Designing a minibinder against a helix-turn-helix domain

The surface that this binder covered was mostly helical and rich in arginines, with a leucine, a proline and a tyrosine offering nonpolar footholds among the polar side chains. It belonged to a helix-turn-helix domain protein from an unclassified Verrucomicrobiota bacterium. Every structure and binding outcome here was predicted by computer, not measured.

The target sequence: MSQAAGSRLRALREASGLTLRELARQIGEQPTNLSYWERTGSLPRADLIIPIAQALGVTPEEILGQDKPKRAGAPGGKVRQVFEQVQKLPRRQQDKIVEVVEALLKAS

The starting minibinder, 85 residues long: SPLSETPEELLRMMDEAYRRAEKSPDPLEALRREVEGIYREVSRGFSPEKAEEIARKIREAKTIDQLLEVLAEMRVAYVAAYAAQ

Predicted structure:
Amino acid sequence: MSQAAGSRLRALREASGLTLRELARQIGEQPTNLSYWERTGSLPRADLIIPIAQALGVTPEEILGQDKPKRAGAPGGKVRQVFEQVQKLPRRQQDKIVEVVEALLKAS
Amino acid sequence: SPLSETPEELLRMMDEAYRRAEKSPDPLEALRREVEGIYREVSRGFSPEKAEEIARKIREAKTIDQLLEVLAEMRVAYVAAYAAQ
């Protein structure tokens, strides 16, 4: 895993003002895993992408490293609304949705 | 074998060390002691240069986040050493 992805997660967390402990608490994860993911550049587990994005106030695309060109007034609310609905689904369905989103992001 | 703990066992040790330290009246110093204990168990798998660098970081850390970063650094080095044996 390249260090670029690990730098991204750390950069986003530091920009949000959260410590490793605080982010871990918000997403129900161990700080030891978060620090490891940041250092190795590993992507967090798929089920954590949306919770992390919510805790940091960023989009899943920013965490995944597939930022789109910004638009003035771009509607983040609809993407946020959809992800909030995804959180209500059984985990198996959440994992499938994340897999599809990841595939679409890699296809550009 | 020279490195008997699997990477999964090491992660479990690190998680338990953090949980114990978190409950302490002085979590920073408790975590430092825990990280020192883990260091003593795994440092023989590191180069002398890496081992000294990590020992220094443990001594100099001023925040829990810095000690968590040391744990991550040790885990990376340990995984590489374990795979190479």
């Amino acid at each position: 895993m390249s260090q670029a992805a690990g730098s991204r997660l750390r950069a986003l967390r530091e920009a949000s003002g959260l410590t490793l402990r605080e982010l871990a608490r918000q997403i129900g994860e161990q700080p030891t895993n978060l620090s490891y993911w940041e250092r190795t550049g590993s992507l967090p587990r798929a089920d954590l992408i949306i919770p992390i994005a919510q805790a940091l106030g960023v989009t899943p695309e920013e965490i995944l490293g597939q930022d789109k060109p910004k638009r003035a007034g771009a509607p983040g609310g609809k993407v946020r609304q959809v992800f909030e609905q995804v959180q209500k689904l059984p985990r198996r369905q959440q994992d499938k949705i994340v897999e599809v989103v990841e595939a679409l992001l890699k296809a550009s | 074998s020279p490195l008997s703990e699997t990477p999964e066992e090491l992660l479990r040790m690190m998680d338990e060390a953090y949980r114990r330290a978190e409950k302490s009246p002085d979590p920073l110093e408790a975590l430092r002691r825990e990280v020192e204990g883990i260091y003593r168990e795994v440092s023989r798998g590191f180069s002398p240069e890496k081992a000294e660098e990590i020992a220094r970081k443990i001594r100099e850390a001023k925040t829990i986040d810095q000690l968590l970063e040391v744990l991550a650094e040790m885990r990376v080095a340990y995984v590489a050493a374990y795979a190479a044996q």

The binder met the target mainly through helix 4, with support from helix 1. Each design was made by editing the best binder so far, called the parent.

The first design changed aspartate 65 and valine 76, both in helix 4, to leucine. Asp65 had formed a salt bridge with the target's Arg13, rested against Thr19 and Leu20, and hydrogen-bonded to the Leu20 backbone. Val76 had touched the target's Tyr36. As modeled, the edits appeared to impair binding severely, leaving no reliable bound arrangement. Leucine cannot make aspartate's polar bonds, though either edit could have been responsible.

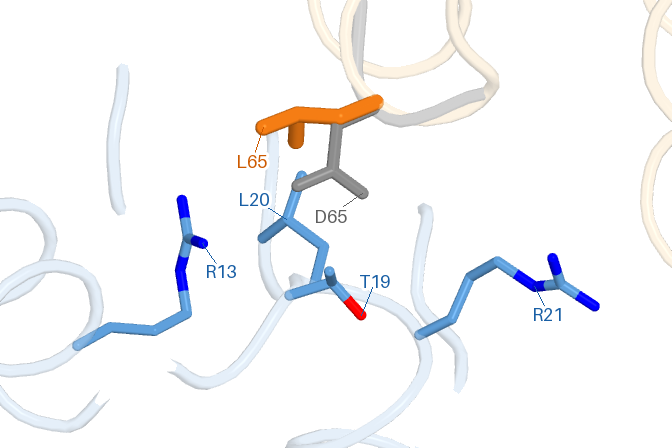
Aspartate 65 to leucine, overlaid on the parent's pose, with the old side chain gray, the new one orange, and target residues Arg13, Thr19, Leu20 and Arg21 blue. Only one of the repeated predictions is pictured each time, with dashes for its possible hydrogen bonds; the text goes by what most predictions agree on, which may be fewer bonds.

The next design shortened two helix 4 side chains, isoleucine 64 to valine and glutamate 73 to aspartate. Ile64 had leaned on the target's Arg21, while Glu73 lay against Arg39 in a salt bridge. The pair was predicted to enhance affinity, and this design became the parent. Val64 still touched Arg21 and Asp73 kept the bridge without the packing, while the binder's Glu69 lost its own bridge to Arg39. These contacts did not explain the gain.

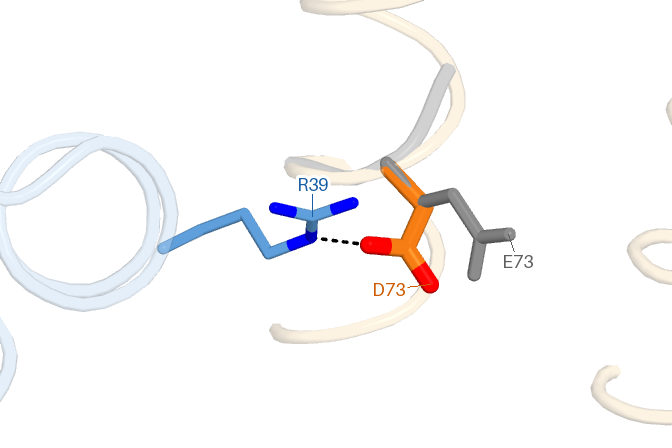
Glutamate 73 to aspartate, beside the target's Arg39.

Leucine 71 to tryptophan came with arginine 75 to lysine, also in helix 4. Leu71 had grazed the target's Thr32, while Arg75 hydrogen-bonded to Asn33 and lay against Tyr36. The binder ranked far below the parent in predicted binding, with no convincing placement. Tryptophan may have been too bulky, or lysine a poor substitute for arginine's flat, hydrogen-bonding tip.

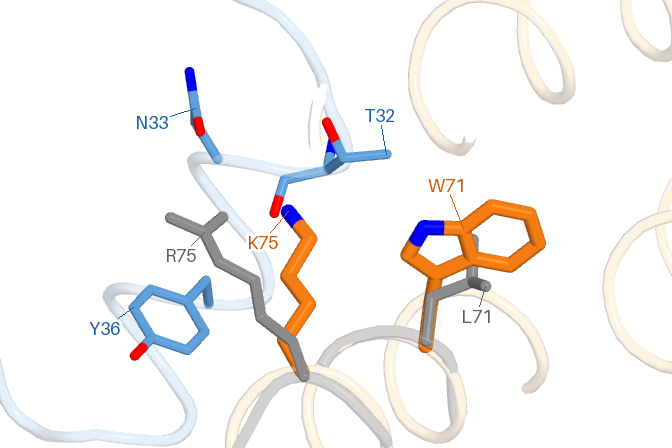
Arginine 75 to lysine and leucine 71 to tryptophan, overlaid on the parent's pose near the target's Thr32, Asn33 and Tyr36.

Arginine 75 to leucine altered only that partner of the target's Asn33 and Tyr36. The computed consequence for complex formation was a large loss, and no dependable pose emerged. This single edit suggested that Arg75 supplied reach and hydrogen bonding that a shorter, nonpolar side chain could not.

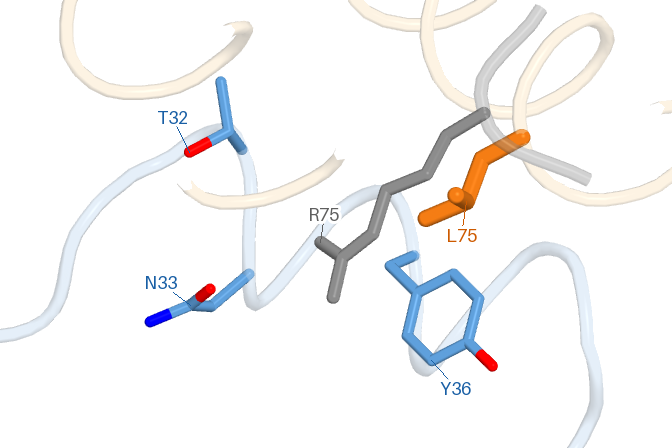
Arginine 75 to leucine, with the target's Thr32, Asn33 and Tyr36.

Another design combined aspartate 15 to serine with valine 64 to tryptophan. Asp15, in helix 1, had touched the target's Gln30 and hydrogen-bonded to Thr32, and Val64 had met Arg21. Predicted binding was much weaker, and the binder's position became uncertain. Crowding by tryptophan near Arg21 was plausible but could not be separated from the effect of serine.

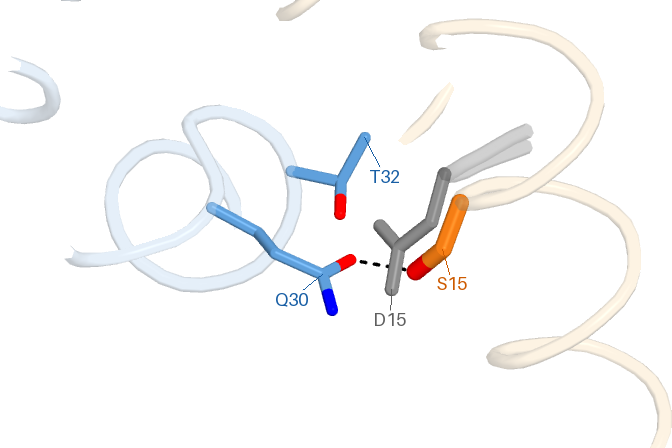
Aspartate 15 to serine, with the target's Gln30 and Thr32.

Leucine 68 to valine was paired with valine 76 to isoleucine. From helix 4, Leu68 had nestled against the target's Leu20 and Pro31, its backbone hydrogen-bonding to Ser35, while Val76 met Tyr36. In the model, this appeared to damage binding badly, and no credible complex formed. Both edits preserved nonpolar character, so side-chain shape probably mattered at one or both sites.

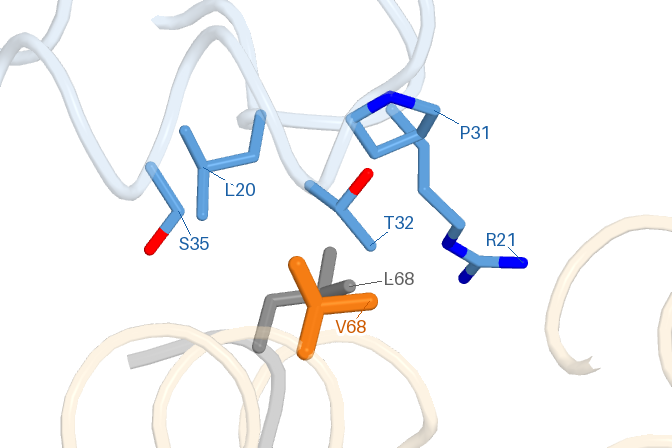
Leucine 68 to valine, among the target's Leu20, Arg21, Pro31, Thr32 and Ser35.

Next came aspartate 65 to asparagine and arginine 75 to glutamate, replacing the polar partners of the target's Arg13 and Asn33. The combination was predicted to reduce affinity sharply, with no trustworthy pose. Neutralizing position 65 would remove its salt bridge, and glutamate at 75 would lack arginine's length and hydrogen-bond donors. Either could have hurt.

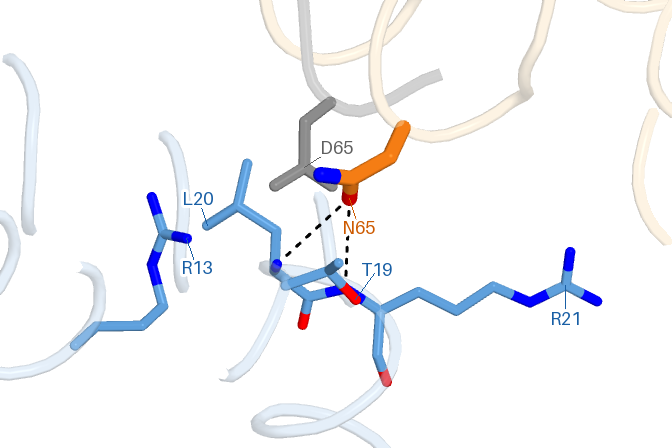
Aspartate 65 to asparagine, with the target's Arg13, Thr19, Leu20 and Arg21.

Tyrosine 18 to isoleucine, in helix 1, accompanied leucine 71 to isoleucine. Tyr18 had rested on the target's Pro31, and Leu71 had only brushed Thr32. The prediction put this binder well below the parent and could not place it reliably. Isoleucine branches close to the backbone and may have fitted poorly in either helix, but the cause remained unclear.

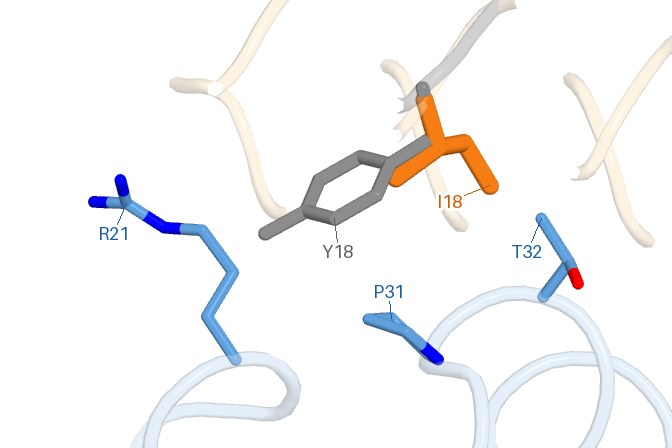
Tyrosine 18 to isoleucine, overlaid on the parent's pose near the target's Arg21, Pro31 and Thr32.

Aspartate 65 to glutamate and arginine 75 to lysine preserved the charges of the residues that held the target's Arg13 and Leu20 at one end and Asn33 and Tyr36 at the other. The modeled result was a large loss of binding, without a well-defined complex. Charge alone was apparently insufficient at one or both positions.

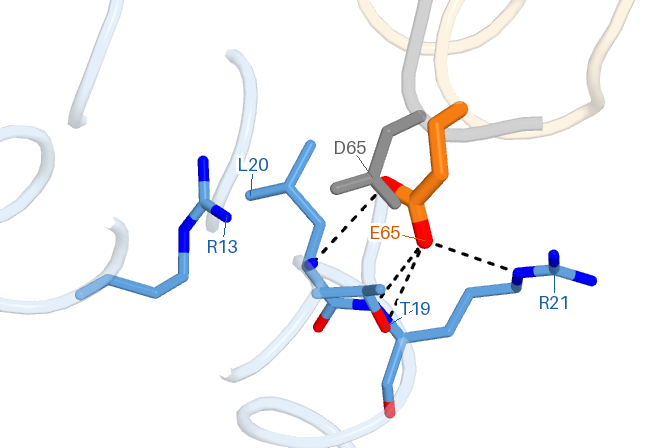
Aspartate 65 to glutamate, with the target's Arg13, Thr19, Leu20 and Arg21.

Aspartate 65 to tryptophan was tried with alanine 72 to leucine. Asp65 had bridged to the target's Arg13, and Ala72, in helix 4, had sat against Ser35 and Arg39. Binding was expected to be far weaker, and no clear pose was found. The lost charge, or added bulk at either site, could have accounted for it.

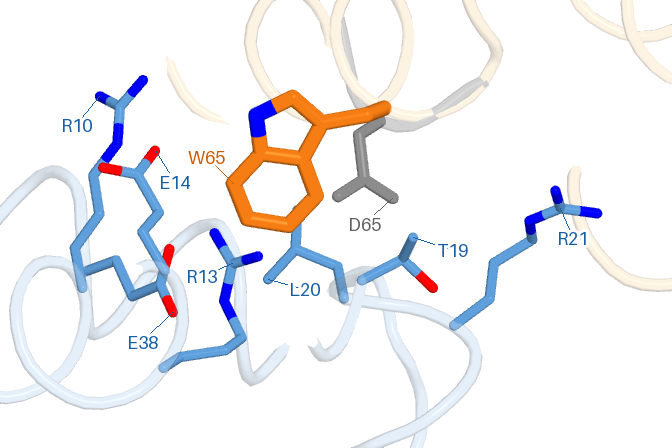
Aspartate 65 to tryptophan, overlaid on the parent's pose near target residues including Arg13, Thr19 and Leu20.

Alanine 72 to leucine was then combined with aspartate 73 to glutamate. Both old residues had contacted the target's Arg39. The modeled pair appeared to weaken binding greatly, leaving the docking unresolved. Since the starting binder had accommodated Glu73, suspicion fell on Leu72, which may have held the helix away from the target.

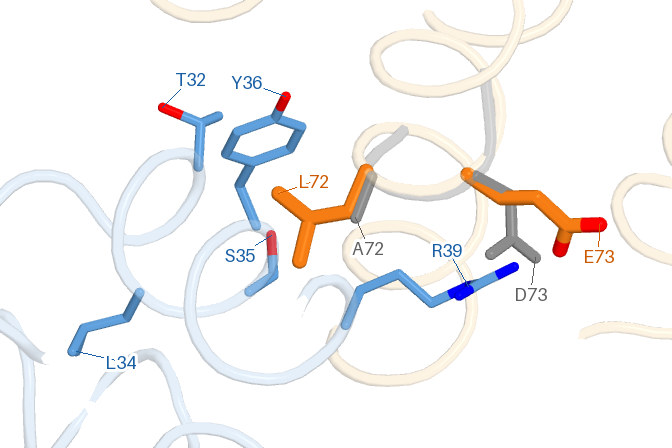
Alanine 72 to leucine and aspartate 73 to glutamate, overlaid on the parent's pose near target residues including Ser35, Tyr36 and Arg39.

Lysine 23 to alanine, in helix 1, came with valine 79 to glutamate, in helix 4. Lys23 had made no lasting target contact, and Val79 had scarcely reached the target's Tyr36. The change was computed to raise affinity, and the design became the parent. Glu79 now lay against Tyr36 and hydrogen-bonded to it, while Ala23 stayed out of contact. Glutamate's longer, polar side chain was the likelier cause, although neither edit was tested alone.

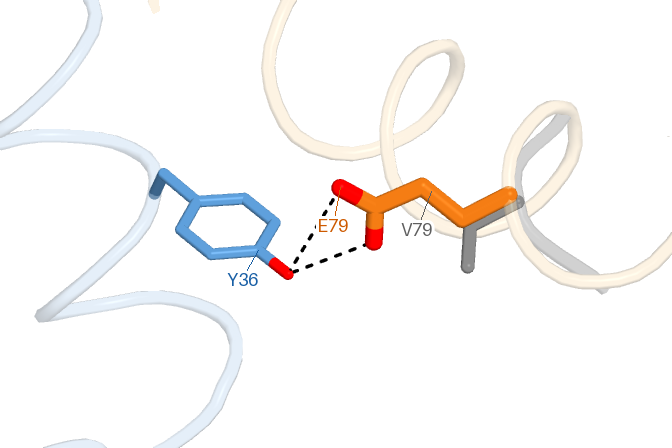
Valine 79 to glutamate, beside the target's Tyr36.

The following design changed leucine 68 to phenylalanine and glutamate 79 to alanine. Leu68 had contacted the target's Leu20, Pro31 and Ser35, and Glu79 had held Tyr36. It ranked far beneath the parent as a predicted binder. Phe68 touched the target's Leu20, Arg21, Pro31 and Thr32, but the backbone bond to Ser35 vanished, as did the packing of the binder's Ala72 there. Ala79 made no steady contact. The larger ring may have shifted the helix just as its hold on Tyr36 loosened.

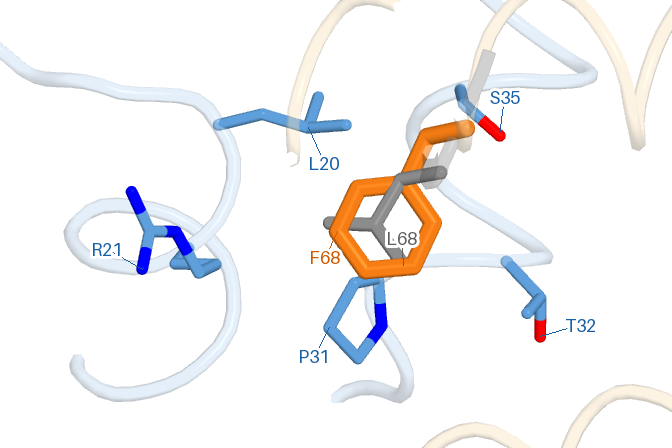
Leucine 68 to phenylalanine, among the target's Leu20, Arg21, Pro31, Thr32 and Ser35.

Tyrosine 18 to aspartate was made alone. In this parent, Tyr18 had lain against the target's Arg21 and Pro31 and hydrogen-bonded to Arg21. The predicted consequence for complex formation was a large gain, making this the new parent. Asp18 formed a salt bridge and a backbone hydrogen bond with Arg21. A turn along helix 1, the binder's Glu22 now touched Arg21 and bridged to the target's Arg25. Matching these arginines with acids seemed to be worth more than the aromatic packing given up.

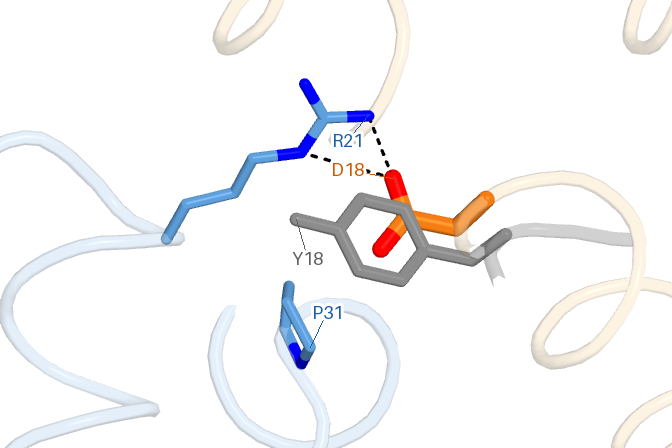
Tyrosine 18 to aspartate, with the target's Arg21 and Pro31.

Aspartate 65 to glutamate was next paired with glutamate 79 to glutamine. Asp65 had engaged the target's Arg13, Thr19 and Leu20, and Glu79 its Tyr36. Computed binding was weaker. Glu65 kept the bonds to Arg13 and Leu20, but lost Thr19 and approached the target's negatively charged Glu14. Gln79 kept the hydrogen bond to Tyr36 without the packing. Repulsion and a looser fit may both have contributed.

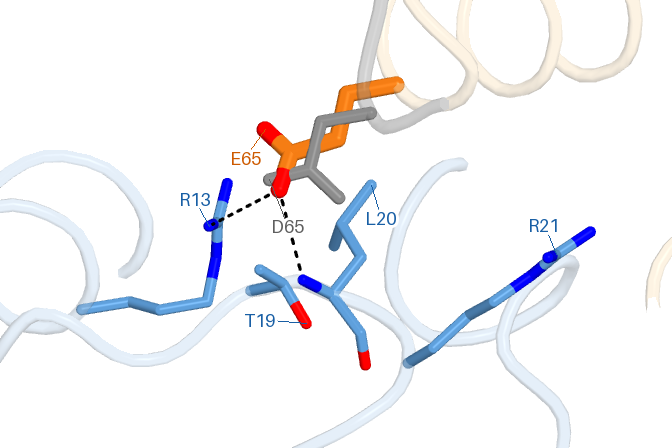
Aspartate 65 to glutamate, beside the target's Arg13, Thr19, Leu20 and Arg21.

In helix 1, leucine 11 to histidine accompanied aspartate 15 to leucine. Leu11 had skimmed the target's Thr32 and Asn33, while Asp15 touched Gln30 and bonded to Thr32. Modeled binding appeared about unchanged, so the parent stayed. His11 hydrogen-bonded to Thr32 and Asn33, and Leu15 still touched Gln30, but the bonds from binder position 15 to Thr32 and from Arg75 to Asn33 disappeared. The new bonds may simply have replaced the old.

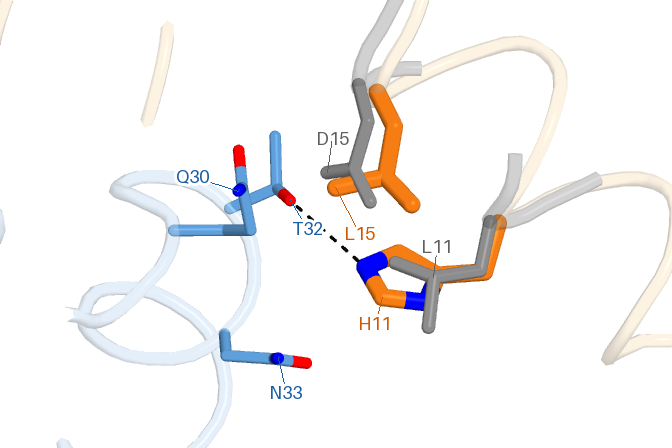
Aspartate 15 to leucine and leucine 11 to histidine, with the target's Gln30, Thr32 and Asn33.

Aspartate 18 to leucine came with alanine 51 to serine. Asp18 had paired with the target's Arg21, while Ala51, in helix 3, had no regular target contact. The edits were predicted to reduce affinity. Leu18 settled on the target's Pro31, the binder's Glu22 moved its salt bridge from Arg25 to Arg21, and Ser51 remained uninvolved. Losing the acid at position 18 was the probable cause.

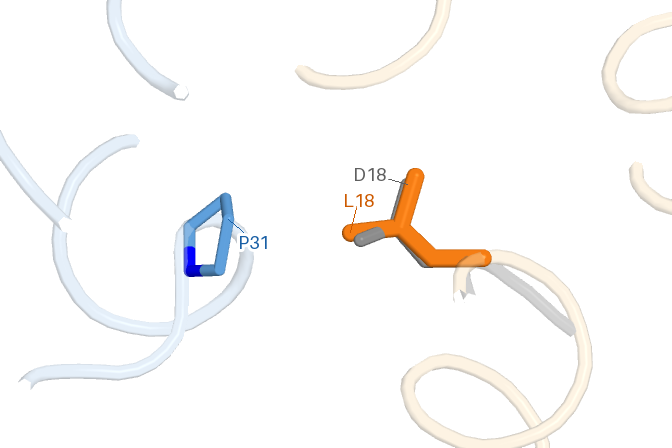
Aspartate 18 to leucine near the target's Pro31, with the parent overlaid on the new pose.

The best design overall carried tyrosine 18 to aspartate, lysine 23 to alanine, isoleucine 64 to valine, glutamate 73 to aspartate and valine 79 to glutamate. It ranked far above the start in predicted binding, with a confidently modeled interface.

Its sequence: SPLSETPEELLRMMDEADRRAEASPDPLEALRREVEGIYREVSRGFSPEKAEEIARKIREAKTVDQLLEVLADMRVAYEAAYAAQ

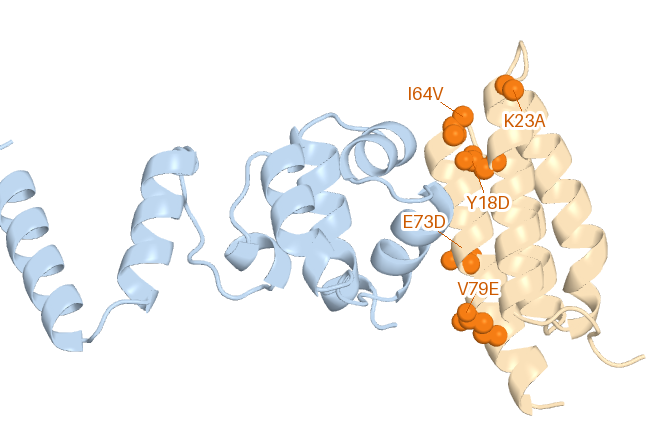
The whole final complex, with the target pale blue, the binder pale orange and the side chains that differ from the start as orange spheres.

The predictions favored a binder that met the target's arginines with acids: Asp18 for Arg21, Glu22 for Arg25, Asp65 for Arg13, Glu69 for Arg10 and Asp73 for Arg39. The evidence was clearest for Asp18. They also favored modest nonpolar side chains along helix 4, with Val64 on the target's Arg21, Leu68 on Leu20 and Pro31, and Ala72 against Ser35 and Arg39. The binder's Arg75, Val76 and Glu79 gathered around the target's Tyr36, while hydrogen bonding to its Thr32 could apparently come from binder position 11 or 15.

The predictions argued against replacing the binder's Arg75, most directly with leucine. They also disfavored altering Asp65, adding bulk at positions 64, 71 or 72, resizing Leu68 or Val76, giving up Glu79, and placing a nonpolar residue at 18, although those warnings came from paired edits whose separate effects remained uncertain.